A tyrosine sits on a loop of the target, a Mycobacteriaceae acetyltransferase (ribosomal protein N-acetylase), where it meets the fourth helix of an 89-residue minibinder. Every structure and binding effect here is computed, and nothing is measured.

Target sequence: MRAGATPTGGSDGGGTGRMDHRTPSPMTIRGLHSGDYDAVVGLVADLNAEERYLRFLTPYPMYVGEWALSLTAPSDHVVAIGAFESGELIGVANYVGLPRPGYAEVAVVVAHGQHQRGVGTALLMALGQIAKESGVNHFVADVLAENQLVRDMLRDAGWPTTQRRDGELLRIEVNLDAAGHIARG

Starting binder, the first baseline: MSVDEEFFKLLEENEPEKARNVLVKEMRRQGRKALEEGKIDEFLENLGKRSPIGRFTFKFFEFPAKRGLILSHNIERFREYIEYYKKNR

The two are predicted to dock like this:
């Protein structure tokens, strides 16, 4: 639930179906910009040792500054969005086009302590809609096979997926062309 | 044959998928050891200084990061970096 094709602040008015007026502010999803750089750096810095290990062999653990710049600076080739709750960045997702037309690499990072709240799934749903409007019809992710959290997020985004084991990695492909995608979460 | 020798031999034999698997397996082994010893941050900071395969891995991550690319494991990106590496070694 929650996404726009262009990163916007225009989420619907609620995160859940509760009537309790004391609930936390709803999560909003929008495009990242240069003012978000420090928040993006902080997101990775707050990961625990195991979370950093699971993201080993990606640019996040070793090149946080360059990575954060790539997500927050103007770009013709990176599409990046963030999830915010009460003004605090709690997750990011992005895609980068591959040489194969219509294919893009996808990544998602959820803040420590925010797992199992549907943040990653919501980000991937929003990102998928933006990708479809831009002519991207498949997401690809190569993840450590032991990284169950990212595998679950990609599966739960609501599009058909295929998976192939290759040694210690799992290649996950998401077919964004499936008609009538009914994003759940 | 050492893991480093095996890796670079596979690059010379134009076996990039096998080379990627050797690299990932070895980096996971080293990373799990570092995690168990409470040294994961030190391991990540010094990856490029530990061995020829570690140096290749460090540069492989640097290459896409400086170009706004995110997935270092993607086989197409891995092949692209192998061609760059072979031309500049």
């Amino acid at each position: 639930m929650r996404a726009g094709a262009t990163p916007t602040g225009g989420s619907d008015g609620g995160g859940t179906g509760r009537m309790d007026h004391r609930t936390p502010s709803p999560m909003t999803i929008r495009g990242l910009h240069s003012g978000d750089y420090d928040a993006v750096v902080g997101l990775v810095a707050d990961l625990n040792a195991e979370e950093r290990y699971l993201r080993f062999l990606t640019p996040y653990p070793m090149y946080v500054g360059e990575w954060a710049l790539s997500l927050t600076a103007p770009s013709d080739h990176v599409v990046a969005i963030g999830a915010f709750e009460s003004g605090e960045l709690i997750g990011v997702a992005n895609y980068v086009g591959l040489p194969r037309p219509g294919y893009a690499e996808v990544a998602v990072v959820v803040a420590h302590g925010q797992h199992q709240r549907g943040v990653g799934t919501a980000l991937l749903m929003a990102l998928g809609q933006i990708a479809k409007e831009s002519g991207v019809n498949h997401f690809v992710a190569d993840v450590l096979a032991e990284n169950q959290l990212v595998r679950d997020m990609l599966r739960d985004a609501g599009w058909p997926t295929t998976q192939r084991r290759d040694g210690e990695l799992l290649r996950i492909e998401v077919n964004l062309d499936a008609a009538g995608h009914i994003a759940r979460g | 044959m050492s893991v480093d020798e095996e890796f670079f031999k596979l690059l010379e034999e134009n076996e990039p998928e096998k080379a990627r698997n050797v690299l990932v397996k070895e980096m996971r082994r080293q990373g799990r050891k570092a995690l168990e010893e409470g040294k994961i941050d030190e391991f990540l900071e010094n990856l490029g200084k530990r061995s020829p395969i570690g140096r290749f891995t460090f540069k492989f991550f640097e290459f896409p990061a400086k170009r706004g690319l995110i997935l270092s494991h993607n086989i197409e990106r891995f092949r692209e970096y192998i061609e760059y590496y072979k031309k500049n070694r």

## Candidate 1

Binder R28 forms salt bridges with target E146 and E168, R77 forms one with target E105, and I70 has no lasting contact. Does R28N+I70V+R77I give the target a stronger partner than the baseline?

No, a much weaker one is predicted, with no reliable bound arrangement. Losing both positive charges is a plausible cause.

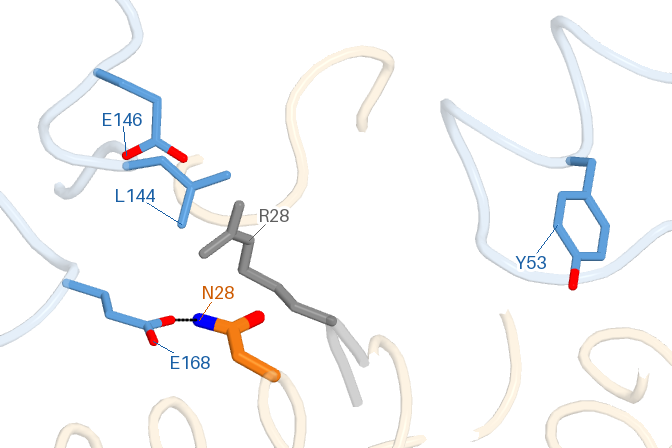
R28N near target Y53, L144, E146 and E168, with the old side chain gray, the new one orange and target residues blue. These views use one predicted model apiece and draw its polar contacts as dashes; the text goes by what most predictions agree on, which may be fewer bonds.

## Candidate 2

Binder M27 rests on target L57, G31 grazes target Y53, and F58 lies against target M62 and Y63. Does M27A+G31F+F58Y strengthen binding?

No, predicted binding gets far weaker, and the binder's placement is uncertain. A ring may not fit where glycine sits, though no change is tested alone.

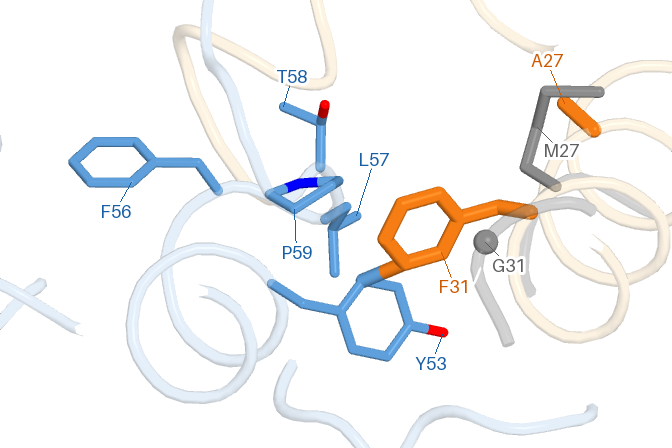
M27A+G31F near target Y53, F56 and L57.

## Candidate 3

Binder R28 pairs with target E146 and E168, F61 covers target L57 and T58, and S72 has no steady partner. Does R28K+F61V+S72L gain or lose affinity?

It loses a great deal of predicted affinity, and no dependable complex emerges. Lysine may not reproduce arginine's hydrogen bonds, or valine may cover too little of the loop.

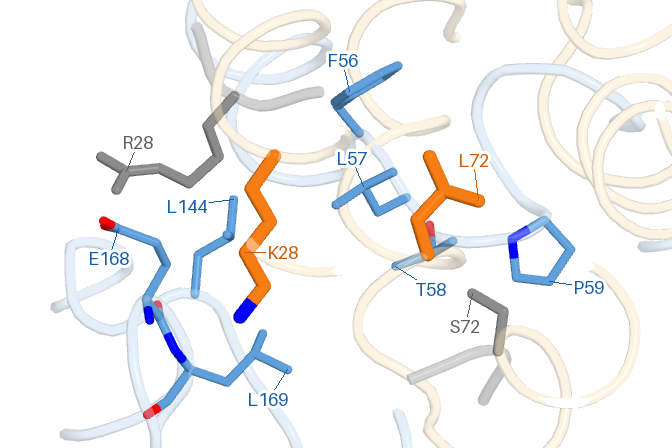
R28K+S72L overlaid on the baseline pose, near target L57, L144 and E168.

## Candidate 4

Binder I70, in a loop, makes no consistent target contact. Would I70M be preferred over the baseline?

No, the baseline is predicted to bind far better. The candidate cannot be placed reliably, and the contacts do not explain why.

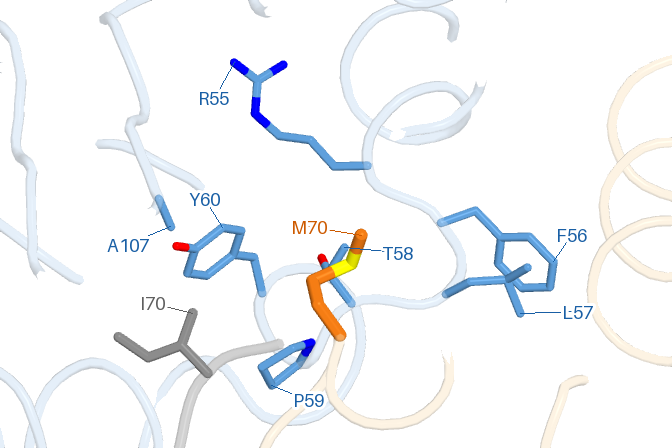
I70M overlaid on the baseline pose, near target R55, F56 and L57.

## Candidate 5

Binder F58, in helix 4, touches target M62 and Y63, with a backbone hydrogen bond to the latter. Does F58D make a stronger partner?

Yes, a stronger one is predicted, and it becomes the baseline. D58 packs against and hydrogen-bonds to target Y63, while binder A65 loses its contact with that tyrosine. A short polar side chain probably suits this spot better than a bulky ring.

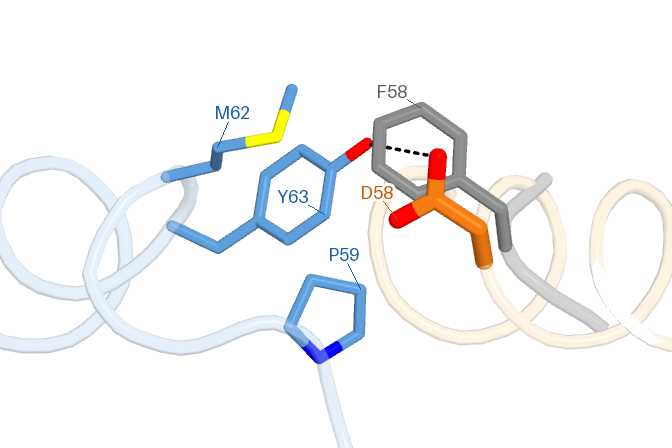
F58D beside target P59, M62 and Y63.

## Candidate 6

In helix 2, binder R20 forms salt bridges with target D142 and D166, K25 brushes target E168, and R28 pairs with target E146 and E168. Does R20M+K25S+R28L strengthen binding?

No, computed binding gets much weaker, with no trustworthy pose. Stripping positive charge from a helix that faces acidic residues is the likely cause.

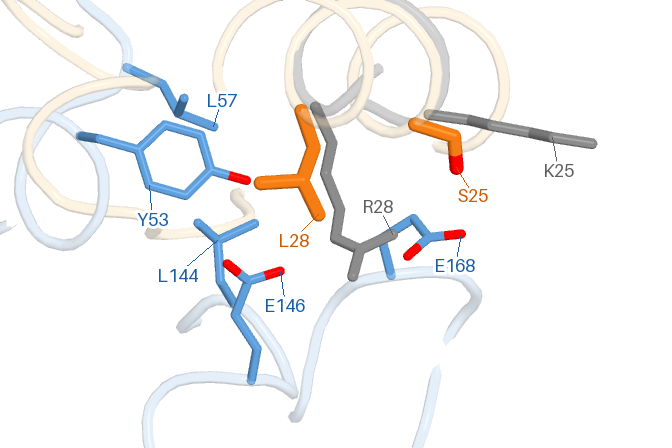
K25S+R28L overlaid on the baseline pose, near target Y53, E146 and E168.

## Candidate 7

Binder L44 touches target L57, T58 and P59, and H73 also meets target L57. In this baseline, binder I70 lies on target strand residues including V96 and E105. Does L44R+I70M+H73F gain or lose affinity?

It gains predicted affinity, and all three changes carry forward. M70 nestles against target F56, V64 and W67, F73 spans target L57 and L169, and R44 has no steady contact. Better hydrophobic packing may explain the gain. Since I70M alone does badly in the starting design, its value seems to depend on the other changes present.

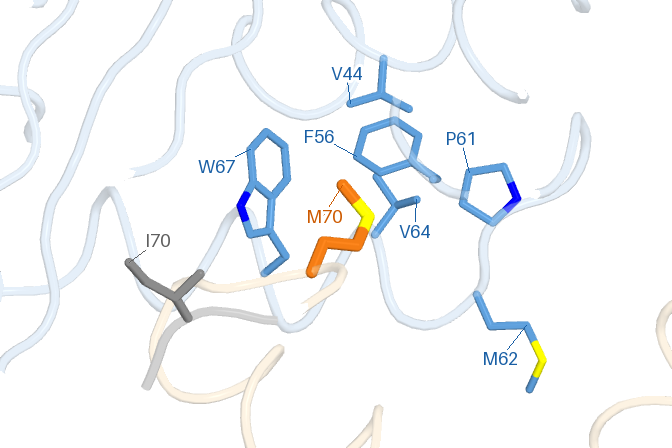
I70M near target F56, V64 and W67, with the old binder overlaid on the new pose.

## Candidate 8

Binder D58 hydrogen-bonds to target Y63, M70 sits against target F56, V64 and W67, and N74 touches target L98. Would D58E+M70S+N74L be preferred?

No, the baseline binds far better in the model. E58 still touches target Y63, S70 hydrogen-bonds to target E105, and L74 has no lasting partner. Vacating the hydrophobic patch probably contributes.

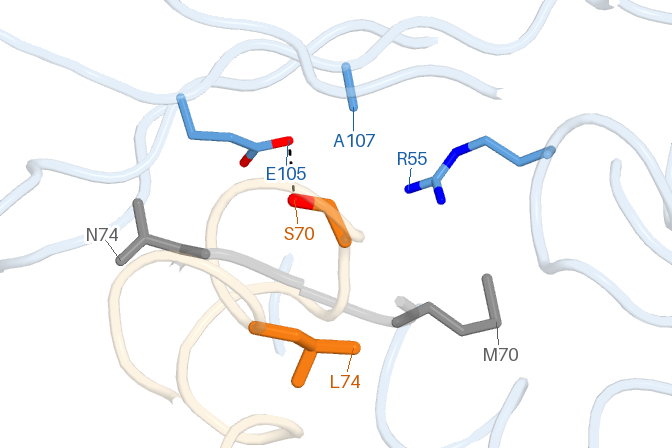
M70S+N74L near target R55, E105 and A107, with the old binder overlaid on the new pose.

## Candidate 9

Binder F61 now only skims target Y63, while K9 and P64 make no steady contact. Does K9R+F61M+P64A give the target a stronger partner?

Yes, a stronger one is predicted, and this is the new baseline. M61 packs against target Y63, and binder A65 moves from there to target W67. R9 and A64 remain without partners. Flexible methionine may fit better, and removing proline may steady helix 4, but the effects cannot be separated.

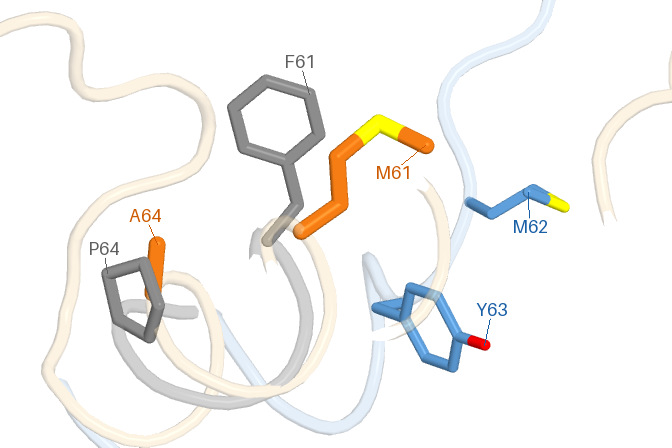
F61M+P64A near target M62 and Y63.

## Candidate 10

Binder V24 touches target L169, F43 touches target T58, and G68 makes backbone hydrogen bonds to target W67, S70 and N94. Does V24W+F43N+G68T strengthen binding?

No, modelled binding gets far weaker. W24 reaches further, to target L57, L144 and E168, but N43 loses contact. T68 leans on target S70 and V78 without glycine's hydrogen bonds, suggesting that a side chain here obstructs the backbone's approach.

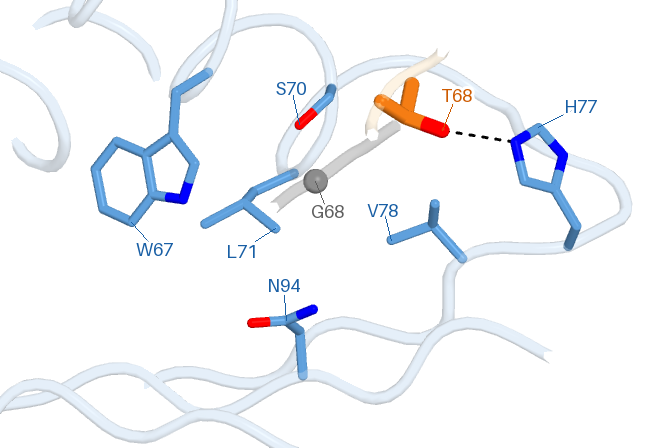
G68T among target W67, S70, V78 and N94.

## Candidate 11

Binder R28 pairs with target E146 and E168, S72 hydrogen-bonds to target E105, and N74 touches target L98 and E105. Does R28E+S72Q+N74M gain or lose affinity?

Predicted affinity falls sharply, leaving no credible bound structure. Repulsion between E28 and the target's glutamates is a likely contributor.

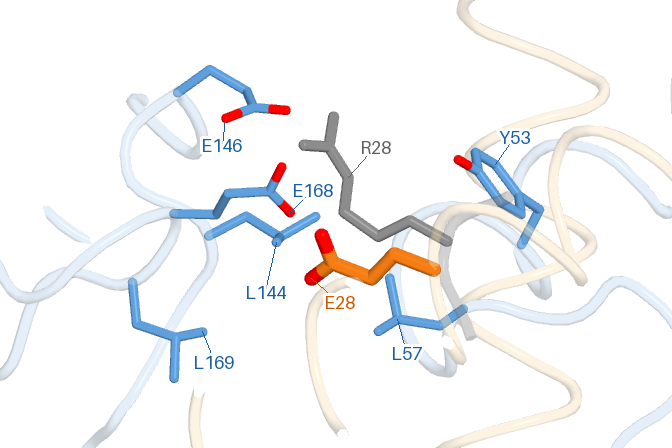
R28E overlaid on the baseline pose, near target L144, E146 and E168.

## Candidate 12

Binder E62 touches target Y63 near the like-charged target E66, L69 rests on target V96 and E105, and M70 occupies the hydrophobic patch. Would E62K+L69G+M70E be preferred?

No, the baseline is expected to bind better. K62 keeps its tyrosine contact, G69 hardly reaches its old partners, and E70 trades the patch for a salt bridge with target R55. Lost packing apparently outweighs better charge matching.

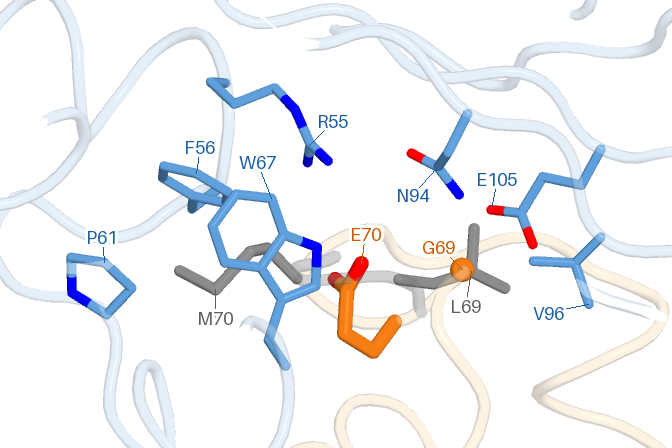
L69G+M70E near target R55, F56, V96 and E105.

## Candidate 13

Binder N74 lies against target L98 and E105. Does N74V make a stronger partner?

No, a roughly equivalent one is predicted, so the baseline stays. V74 keeps those contacts and adds target V140, A141 and D142. Covering acidic groups with a nonpolar side chain may offset the extra packing.

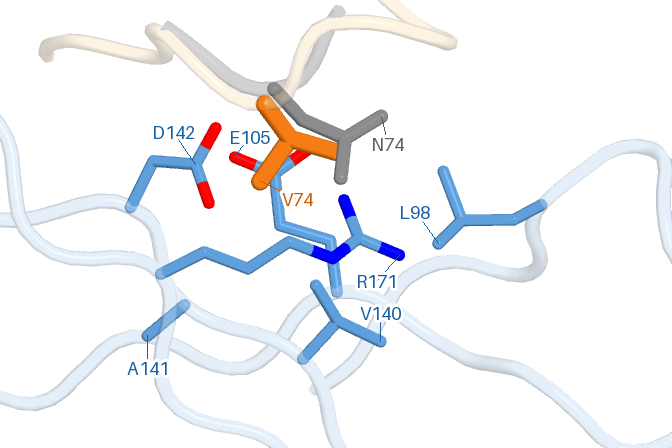
N74V among target L98, E105, V140 and D142.

## Candidate 14

Binder R44, in helix 3, now rests on target Y60. Does R44F strengthen binding?

No, predicted binding gets far weaker, with no settled pose. Both leucine and arginine allow a modelled complex, so the rigid ring may be the trouble more than the lost charge.

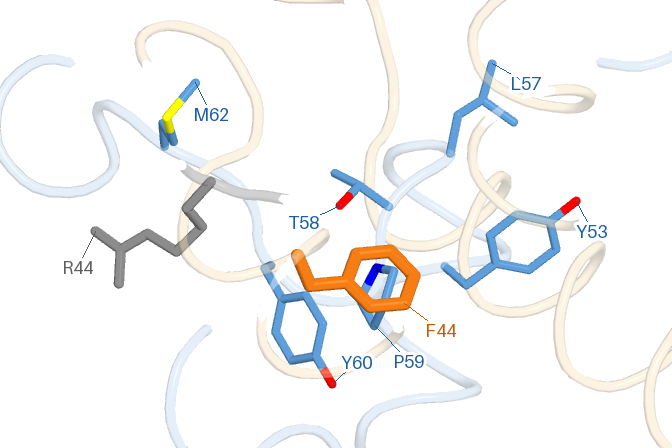
R44F overlaid on the baseline pose, near target T58, P59 and Y60.

## Candidate 15

Binder K66 touches target E66, G68 makes backbone hydrogen bonds to target W67, S70 and N94, and L71 packs against target F56 and L57. Does K66L+G68T+L71Q gain or lose affinity?

It loses much of its computed affinity, and the binder shifts. L66 disengages, T68 meets target F56, and Q71 hydrogen-bonds to target R55 and W67. Binder D58 and E62 lose target Y63, suggesting that disturbing this loop unseats helix 4 too.

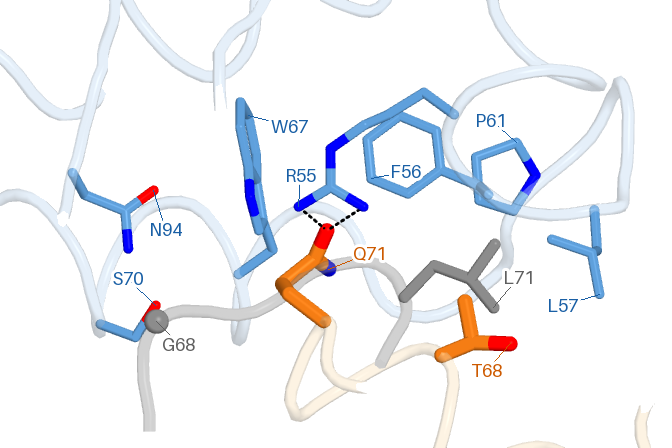
G68T+L71Q near target R55, F56 and W67.

## What the predictions favor

The best design is candidate 9, carrying K9R+L44R+F58D+F61M+P64A+I70M+H73F, and it is predicted to bind far better than the start.

Final sequence: MSVDEEFFRLLEENEPEKARNVLVKEMRRQGRKALEEGKIDEFRENLGKRSPIGRFTDKFMEFAAKRGLMLSFNIERFREYIEYYKKNR

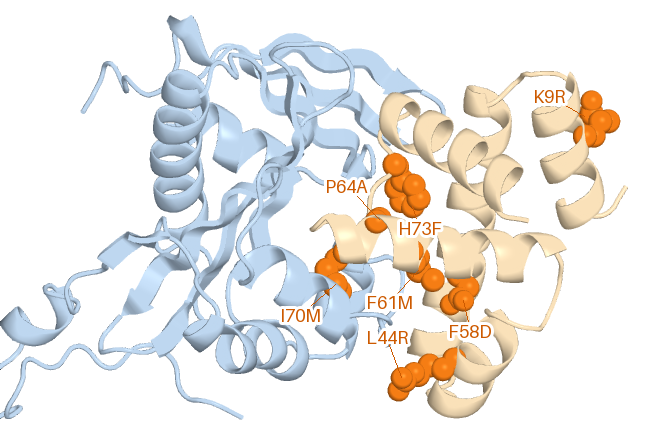
The final complex, with the target pale blue, the binder pale orange and side chains that differ from the start as orange spheres.

On helix 2, the predictions favor binder arginines at 20 and 28, facing target D166, E146 and E168. Every candidate that replaces R28 fares much worse, even with lysine, although each carries other changes. At target Y63, they favor aspartate at binder position 58, the only gain traced to a single change. Binder M61 and A64 are supported only as part of a group.

In the binder's loop, the favored pattern is glycine at 68 for backbone hydrogen bonds, with nonpolar side chains at 69, 70, 71 and 73. Given the accompanying changes, methionine at 70 suits the patch around target F56, V64 and W67.

The predictions argue against phenylalanine at binder position 44 and, from combined changes only, against threonine at 68, polar residues at 70 and loss of positive charge on helix 2. Extra contacts alone, as with valine at 74, need not improve predicted binding.